# Tracing substitutions in a minibinder against a Xenorhabdus DUF4440 protein

The target is a DUF4440 domain-containing protein from Xenorhabdus.

Target sequence: MRKEKELIACQSVIEIHQWIENVFTNKQEKNSDSLHKLLNSFTPDFTMITLAGQHVLLNQVKEMFVNSIGSRPNLKIEVDNCTVIAFSAEYVAVRYREKQTKDGNTNYRWSLAIISFDNSHPQWRYLHETMISE

Starting minibinder sequence: SSLAQIEAALRRYLALIRRSIRRIERSGSDSGAAREELRILRRSAYALERYLARVVAAGRRERRRRRSQ

The two are predicted to dock like this:
Amino acid sequence: MRKEKELIACQSVIEIHQWIENVFTNKQEKNSDSLHKLLNSFTPDFTMITLAGQHVLLNQVKEMFVNSIGSRPNLKIEVDNCTVIAFSAEYVAVRYREKQTKDGNTNYRWSLAIISFDNSHPQWRYLHETMISE
Amino acid sequence: SSLAQIEAALRRYLALIRRSIRRIERSGSDSGAAREELRILRRSAYALERYLARVVAAGRRERRRRRSQ
């Protein structure tokens, strides 16, 4: 139960970032499926703190994904070091590293994701992106 | 409870942000890049502190309801 949810949470980190890459790179035939899956991966009360430190709500995040179709055709996203830092019956909190490469430039961020489960389907409740070197 | 464990995760993450802030402050760097990074980290910490306060308040309300019942 715990071990299964931890694996699903870290798999969800991988899946969501693959779907984000598909949307931003204009893989249109696959992007409609990826966008649909991405938009259905969040709880209604999802909140996010962006890399710039701004607090945004689900509707703003969904609009950003829709408006970003094909906007970064050379984007590459890799995630690693997914580590469970808290666990409960309802939530798994994970910390992970994200590497983005575009036009030869690379940047890194670390994120906290708090993920809930609806019938074993991961539903993201909270995301906090930051530039932490550790 | 799940709220208590989420509170713990938020506090742990806030500590990581604060550690990064302290590292930059101790470095003494005056560059524009360092100043911008510090502003962003402080804003991020502030937003997390506000969210954490909401989670803590929700947990206190839940415990009070259970004791009244």
């Amino acid at each position: 139960m715990r071990k299964e949810k931890e694996l699903i949470a870290c798999q969800s980190v991988i899946e969501i970032h693959q779907w984000i890459e598909n949307v931003f790179t204009n893989k249109q035939e696959k992007n409609s499926d990826s966008l649909h899956k991405l938009l259905n991966s969040f709880t209604p009360d999802f909140t996010m703190i962006t890399l710039a430190g701004q607090h945004v709500l689900l509707n703003q995040v969904k609009e950003m994904f829709v408006n970003s179709i094909g906007s970064r055709p050379n984007l590459k996203i890799e995630v690693d070091n997914c580590t469970v830092i808290a666990f409960s019956a309802e939530y798994v909190a994970v910390r992970y590293r994200e590497k983005q490469t575009k036009d030869g430039n690379t940047n890194y961020r670390w994120s906290l994701a708090i993920i809930s489960f609806d019938n074993s389907h991961p539903q993201w409740r909270y995301l906090h992106e930051t530039m932490i070197s550790e | 409870s799940s709220l208590a464990q989420i509170e713990a995760a938020l506090r742990r993450y806030l500590a990581l942000i604060r550690r990064s802030i302290r590292r930059i402050e101790r470095s003494g760097s005056d560059s524009g890049a360092a100043r911008e990074e510090l502003r962003i980290l402080r804003r991020s910490a502030y937003a997390l502190e506000r969210y954490l306060a909401r989670v803590v308040a929700a947990g206190r309300r839940e415990r009070r309801r259970r004791r009244s019942q």

Every structure and effect described here comes from computational prediction, not from measurement.

## 1. Leu48→Ile

With Leu48→Ile, the binder is predicted to rank far below the starting design, which remains the current lead. Leu48, on the binder's second helix, rests against target His128. Isoleucine is similarly hydrophobic but branches closer to the backbone, which may fit poorly here. The variant has no reliable modelled placement on the target.

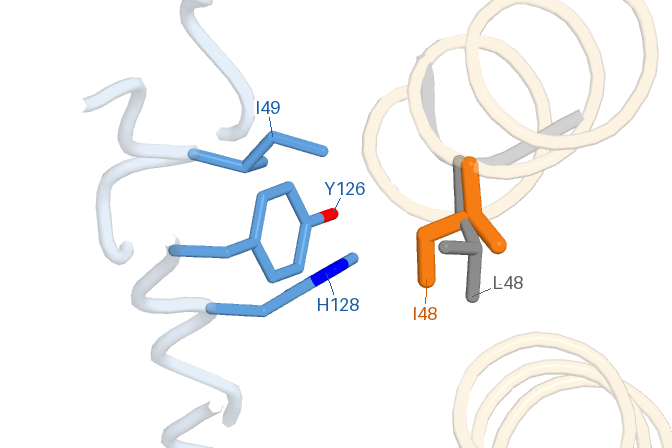
Leu48→Ile overlaid on the lead's pose, with the old side chain in gray, the new one in orange, and target Ile49, Tyr126 and His128 in blue. Throughout, dashed lines are the polar contacts of just the one model drawn; the discussion ignores those that don't recur across predictions.

## 2. Leu48→Ala

Think of Leu48→Ala as a large downgrade to predicted binding. Alanine trims the side chain that meets target His128 to a methyl group. Lost packing may matter in this particular design, but the modelled complex is too uncertain to establish that the position needs bulk.

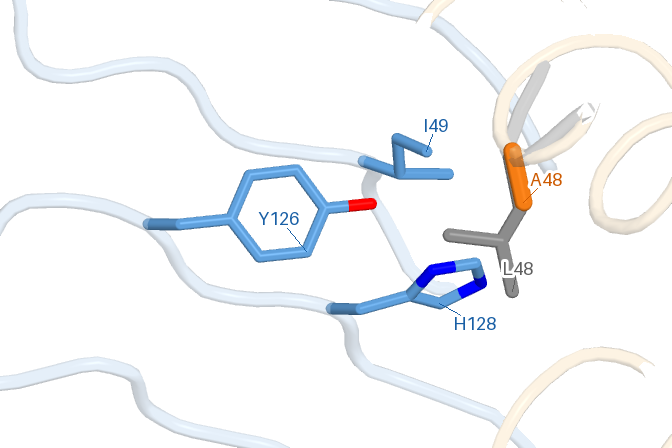
Leu48→Ala overlaid on the lead's pose, beside target Ile49, Tyr126 and His128.

## 3. Leu48→Arg

The prediction classes Leu48→Arg as strongly affinity-reducing. A long, charged side chain replaces the leucine against target His128, and no dependable binding arrangement emerges. Partly burying a charge is a plausible cost. The lead keeps Leu48.

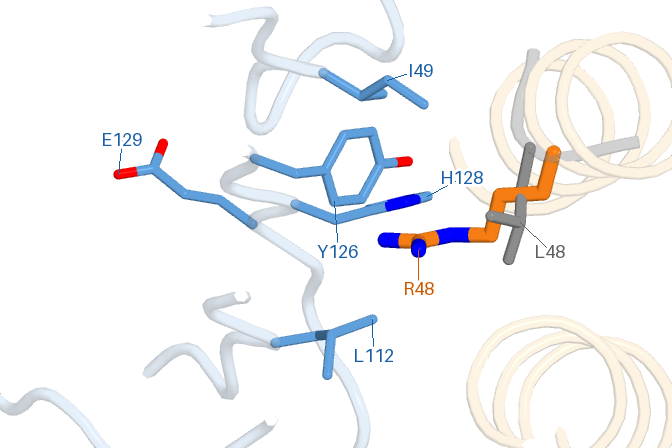
Leu48→Arg superimposed on the lead's pose, near target Ile49, Leu112, Tyr126, His128 and Glu129.

## 4. Leu10→Asn

Leu10→Asn, when placed in the current lead, shifts predicted binding sharply for the worse. Leu10, on the binder's first helix, lies against target Tyr126, whereas the variant cannot be placed with confidence. Asparagine's polar amide probably makes a poor substitute for a hydrocarbon next to that aromatic ring.

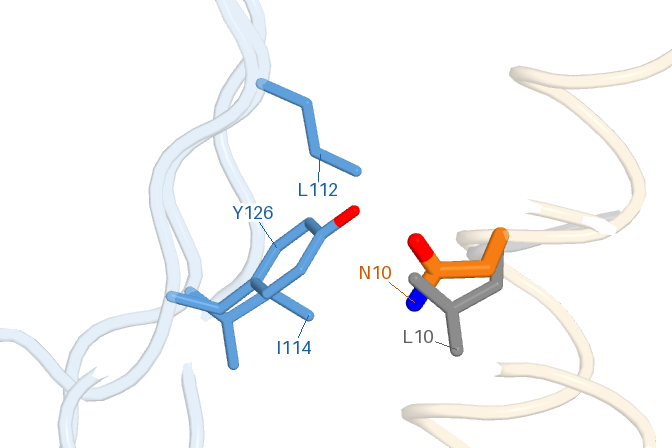
Leu10→Asn overlaid on the lead's pose, with target Leu112, Ile114 and Tyr126.

## 5. Tyr13→Ile

In terms of binding, Tyr13→Ile is expected to make the binder far inferior to the current lead. Tyr13, on the first helix, nestles against target Ser111, Leu112, His128 and Thr130 and hydrogen-bonds to the backbone of Trp110 and His128. Isoleucine offers neither a flat ring nor a polar group, which may be why it yields no convincing complex.

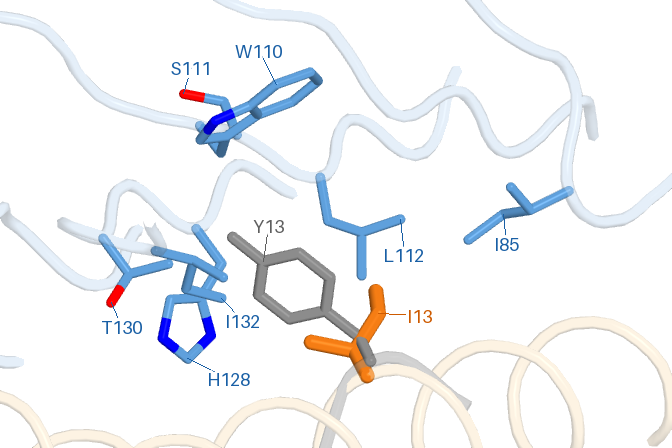
Tyr13→Ile superimposed on the lead's pose, among target Trp110, Ser111, Leu112, His128 and Thr130.

## 6. Arg23→Leu + Leu41→Phe

Modelled engagement of the target by the Arg23→Leu + Leu41→Phe variant wanes sharply, leaving no trustworthy pose. The first substitution removes the first-helix charge that pairs with target Glu134. The other enlarges a second-helix residue that only grazes target Thr130. Either or both could be responsible, and neither is kept.

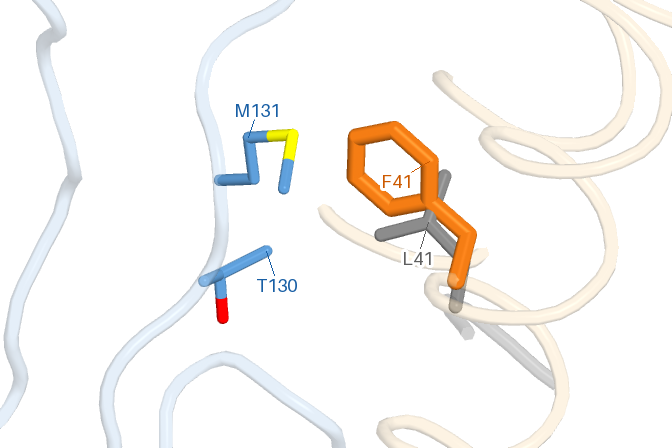
Leu41→Phe beside target Thr130 and Met131.

## 7. Ala8→Tyr

With Ala8→Tyr, the binder is predicted to rank far above the current lead. Ala8, on the first helix, has no consistent contact with the target, but tyrosine reaches target Ala86. Binder Tyr51 also gains packing against target Thr47. The larger side chain plausibly extends the interface, although a small resettling of the binder may contribute. This variant becomes the lead.

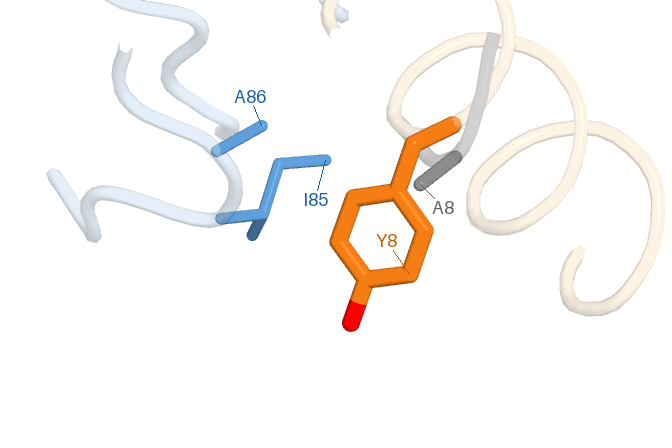
Ala8→Tyr next to target Ile85 and Ala86.

## 8. Gln5→Tyr

Think of Gln5→Tyr as a major downgrade to computed binding. Gln5, early in the first helix, leans on target Phe87 and Ser88. Tyrosine also packs against target Ala86, Tyr91 and Ile114 and hydrogen-bonds to the backbone of Ala86, Phe87 and Ala93.

Binder Ile6, Ala9 and Ile40 gain contacts too, but binder Ser2 loses its hydrogen bond and packing with target Glu90, and binder Leu16 leaves target Arg95. Accommodating the ring may shift the binder unfavorably, so new contacts alone do not signal improvement. Gln5 stays.

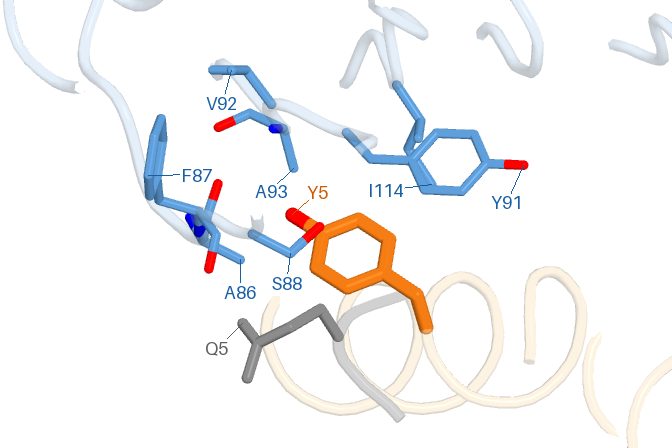
Gln5→Tyr among target Ala86, Phe87, Ser88, Tyr91, Ala93 and Ile114.

## 9. Arg43→Tyr

Arg43→Tyr is predicted to be strongly affinity-reducing. Arg43, on the second helix, hydrogen-bonds to the backbone of target Ala52 and lies over Gly53. With tyrosine, the binder's placement becomes uncertain. A broad, rigid ring may be harder to fit against this stretch of backbone than a flexible chain.

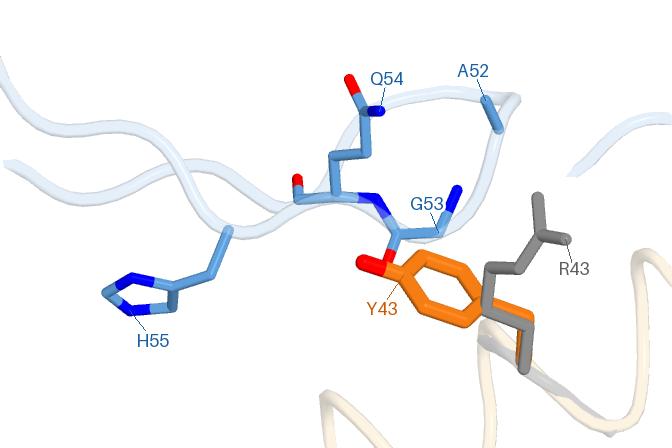
Arg43→Tyr overlaid on the lead's pose, by target Ala52, Gly53, Gln54 and His55.

## 10. Ile17→Thr

Placed in the current lead, Ile17→Thr gives a large unfavorable shift in predicted binding. Ile17, on the first helix, only brushes target His128 and Thr130, and the variant has no reliable pose. Such light contacts do not explain the loss. Threonine's polarity or weaker preference for helices might unsettle the binder itself.

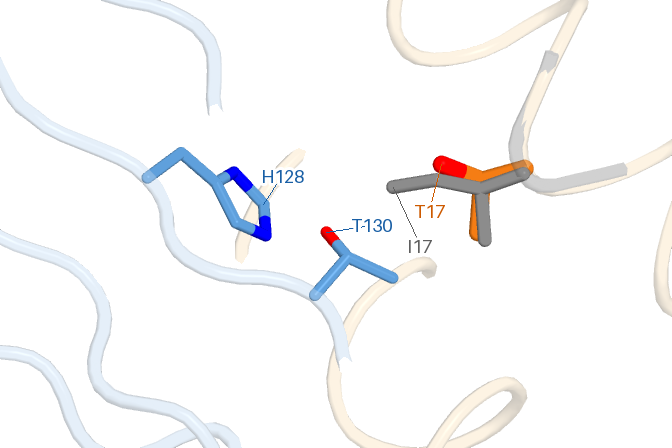
Ile17→Thr superimposed on the lead's pose, near target His128 and Thr130.

## 11. Ala47→Tyr

For binding the target, Ala47→Tyr is expected to make the binder superior to the current lead. Ala47, on the second helix, touches target Ile49. Tyrosine keeps that contact and extends to target His55, probably covering surface that a methyl group cannot reach. The new lead carries Tyr8 and Tyr47.

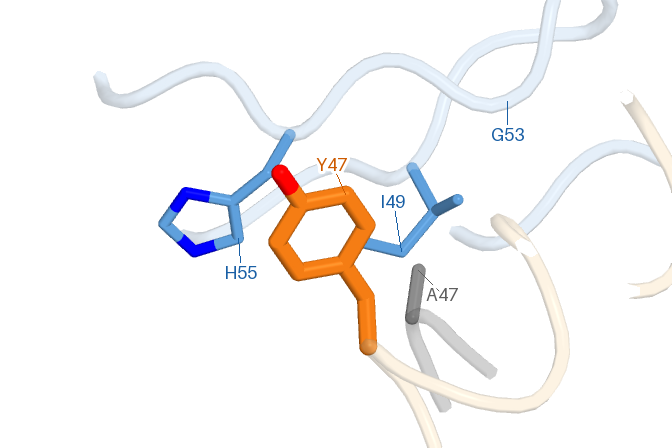
Ala47→Tyr with target Ile49, Gly53 and His55.

## 12. Tyr13→His + Leu48→Gly

Predicted engagement of the target by the Tyr13→His + Leu48→Gly variant intensifies. Histidine preserves tyrosine's packing against target Ser111, Leu112, His128 and Thr130, along with the hydrogen bond to the His128 backbone. It gives up hydrogen bonds to target Trp110 and Thr130 and bonds to Arg95 instead.

Where binder Leu48 presses on target His128, glycine only skims Ile49, Tyr126 and His128, and binder Tyr51 loses its contact with target Thr47. The smaller residues may let the helices settle differently around His128, but neither can be credited alone. Given the alanine result at position 48, glycine may depend on its new neighbors. Both substitutions join the lead.

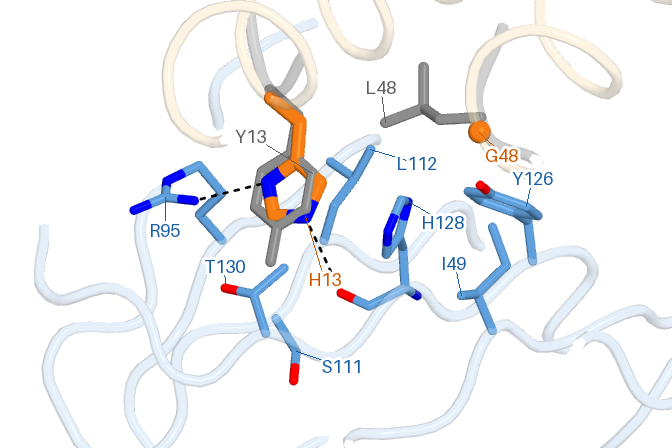
Tyr13→His + Leu48→Gly among target Ile49, Arg95, Ser111, Leu112, Tyr126, His128 and Thr130.

## 13. Leu16→Arg + Ala33→Arg

With Leu16→Arg + Ala33→Arg, the binder is predicted to rank alongside the current lead. Leu16, on the first helix, lightly touches target Arg95, Ile132 and Glu134. Arginine packs against Arg95 and hydrogen-bonds to the Glu134 backbone, but bringing positive charges together may cancel the benefit. Position 33, on the second helix, has no lasting target contact either way. The lead is unchanged.

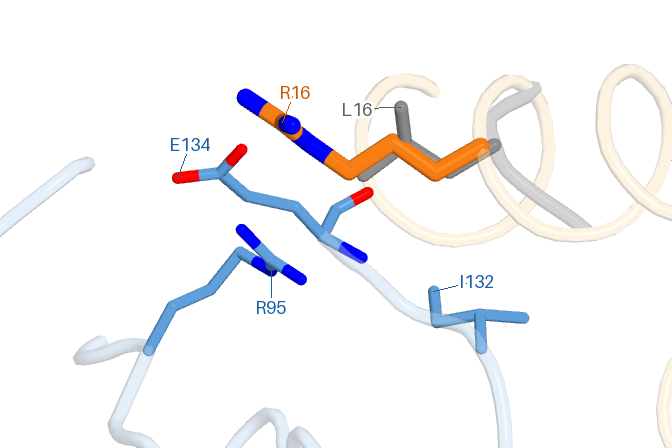
Leu16→Arg beside target Arg95, Ile132 and Glu134.

## 14. Leu10→Tyr

Think of Leu10→Tyr as a steep downgrade to modelled binding. Binder Leu10 now sits against target Ile114 and Tyr126. Tyrosine instead meets target Leu112, Tyr126 and His128, hydrogen-bonding to Tyr126 and His128.

Binder Arg19 gains a salt bridge to target Glu134 and binder Tyr51 reaches target Ile114, but binder Gln5 and Ile6 lose their packing on target Phe87 and Ile114, respectively. Together with the asparagine result, this suggests a site suited to a medium-sized, nonpolar side chain.

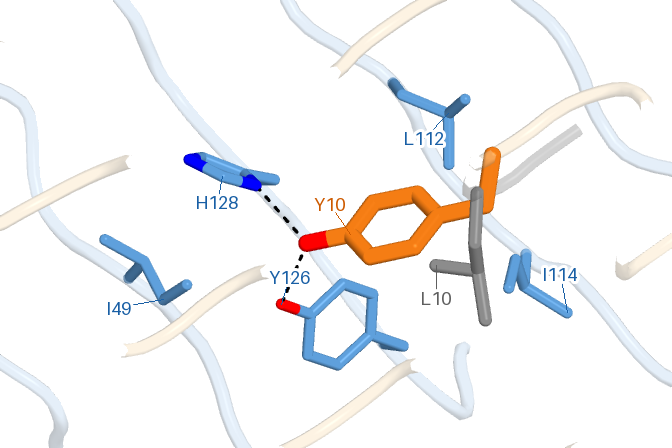
Leu10→Tyr among target Ile49, Leu112, Ile114, Tyr126 and His128.

## 15. Leu16→Arg

On its own, Leu16→Arg is classed as roughly affinity-neutral by the prediction. Leucine's glancing contacts give way to packing against target Arg95 and Ile132, while binder His13 loses its hydrogen bond to Arg95. That loss and the neighboring like charges may offset the added packing. Leu16 stays.

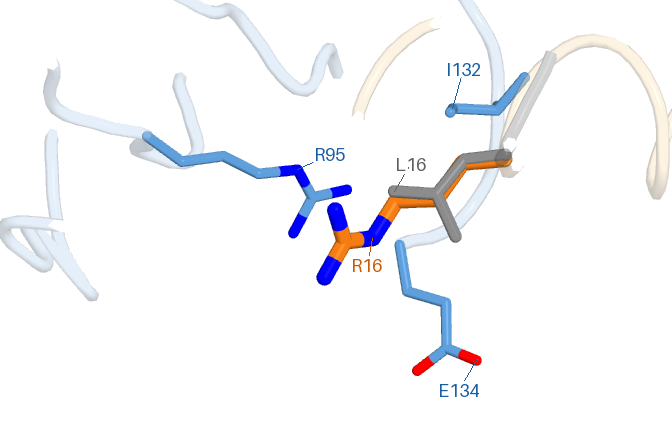
Leu16→Arg with target Arg95, Ile132 and Glu134.

## 16. Gln5→Ala + Leu16→Arg

Gln5→Ala + Leu16→Arg, when placed in the current lead, leaves predicted binding about where it was. Binder Gln5 rests on target Phe87, whereas alanine only grazes Ala86, Phe87 and Ser88. Binder Arg16 again lies against the like-charged target Arg95. Since Leu16→Arg alone is neutral, glutamine's packing appears dispensable. Neither substitution is adopted.

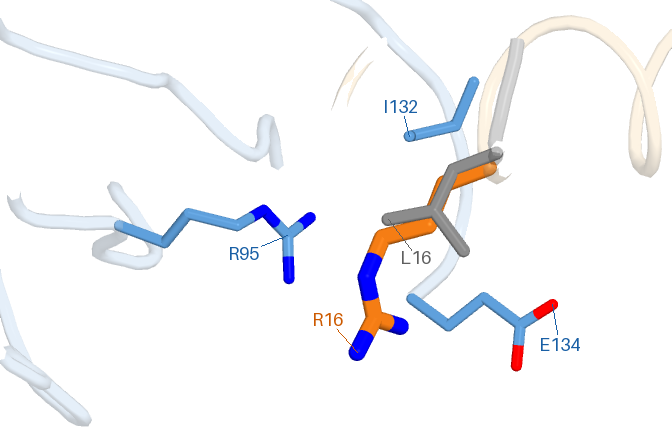
Leu16→Arg in this variant, near target Arg95, Ile132 and Glu134.

## 17. Leu16→Ile + Arg43→Leu

In terms of binding, Leu16→Ile + Arg43→Leu is expected to put the binder on par with the current lead. Binder Ile16 makes firmer contact with target Ile132 and Glu134, and binder Tyr51 gains packing on target Arg125. Binder Leu43 still covers target Gly53 but loses the hydrogen bond to Ala52. That bond therefore seems optional, although the other gains could mask its loss. The lead stands.

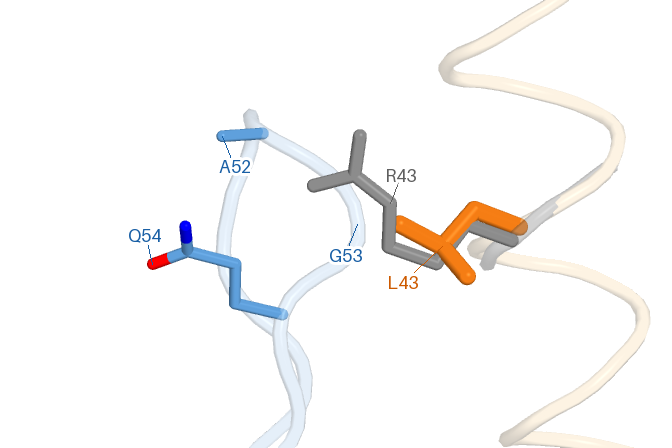
Arg43→Leu beside target Ala52, Gly53 and Gln54.

## 18. Ser1→Asn + Ile6→Val

Computed engagement of the target by the Ser1→Asn + Ile6→Val variant persists essentially unchanged. Neither residue at the binder's N-terminus holds a target contact. On the first helix, valine retains isoleucine's packing against target Tyr91 and Ile114, suggesting that a slightly smaller hydrophobic group suffices. The pair is not carried forward.

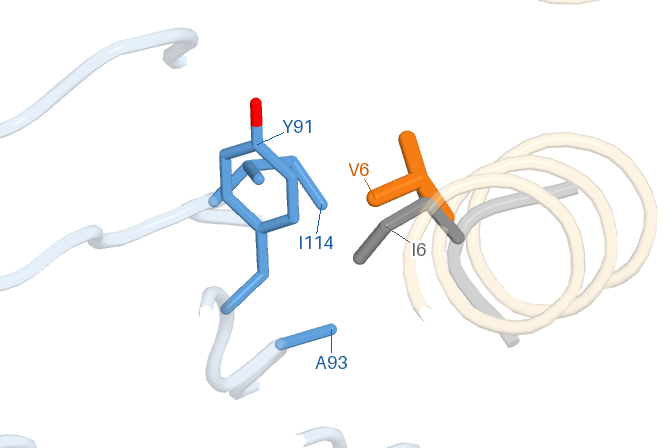
Ile6→Val with target Tyr91, Ala93 and Ile114.

## 19. Ser68→Ala

With Ser68→Ala, the binder is predicted to rank level with the current lead. At the far end of the second helix, neither serine nor alanine consistently touches the target, so the hydroxyl probably contributes little. Ser68 stays.

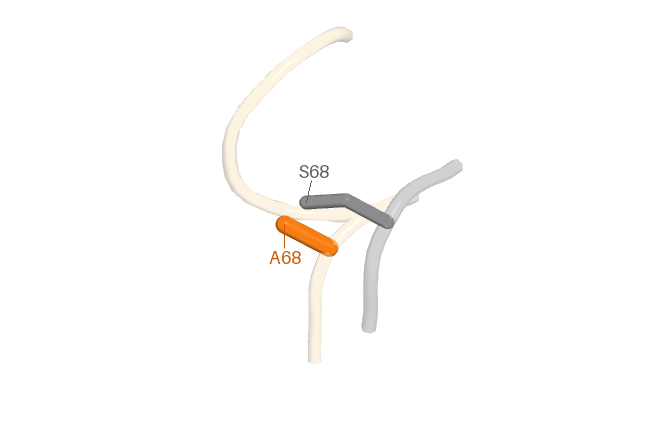
Ser68→Ala, with no target residue near enough to be drawn.

## The final design and what the target wants

The best design carries Ala8→Tyr + Tyr13→His + Ala47→Tyr + Leu48→Gly. It is predicted to bind far better than the starting design, and its interface is modelled with confidence.

Final sequence: SSLAQIEYALRRHLALIRRSIRRIERSGSDSGAAREELRILRRSAYYGERYLARVVAAGRRERRRRRSQ

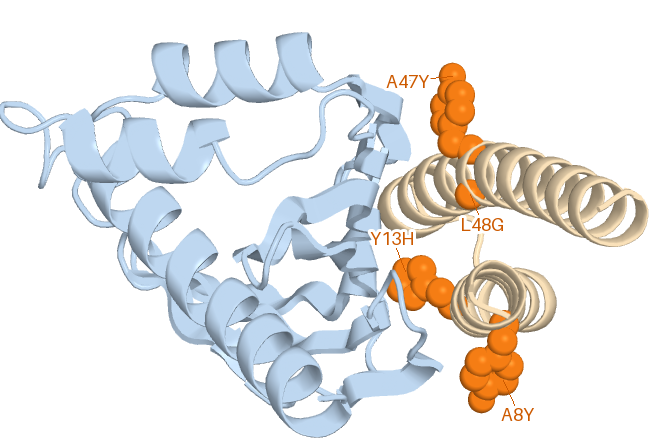
The whole final complex, with the target in pale blue, the binder in pale orange, and side chains that differ from the start as orange spheres.

The predictions favor a first helix that lays hydrophobic side chains across the target's strands: isoleucine or valine at binder position 6 against target Tyr91 and Ile114, leucine at 10 against Ile114 and Tyr126, and isoleucine at 17 against Thr130. Binder position 13 appears to need a ring that can both pack and hydrogen-bond near target His128. Tyrosine at 8 brings the largest predicted gain, although its contact with target Ala86 is not a steady feature of the final model.

On the second helix, the predictions favor tyrosine at 47, spanning target Ile49 and His55. Nearby, binder Ser44 hydrogen-bonds to target His128, and binder Tyr51 meets target Tyr126. Glycine at 48 is supported only in the company of binder His13 and Tyr47. Binder positions 1, 16, 33 and 68 tolerate the substitutions tried, without predicted benefit.

The predictions argue against tyrosine at binder positions 5, 10 and 43, small polar residues at 10 and 17, isoleucine at 13, and the Arg23→Leu + Leu41→Phe pair. In the starting design, they also disfavor isoleucine, alanine and arginine at 48. Overall, they favor adding rings where an alanine leaves target surface within reach, while preserving the hydrophobic packing of the first helix.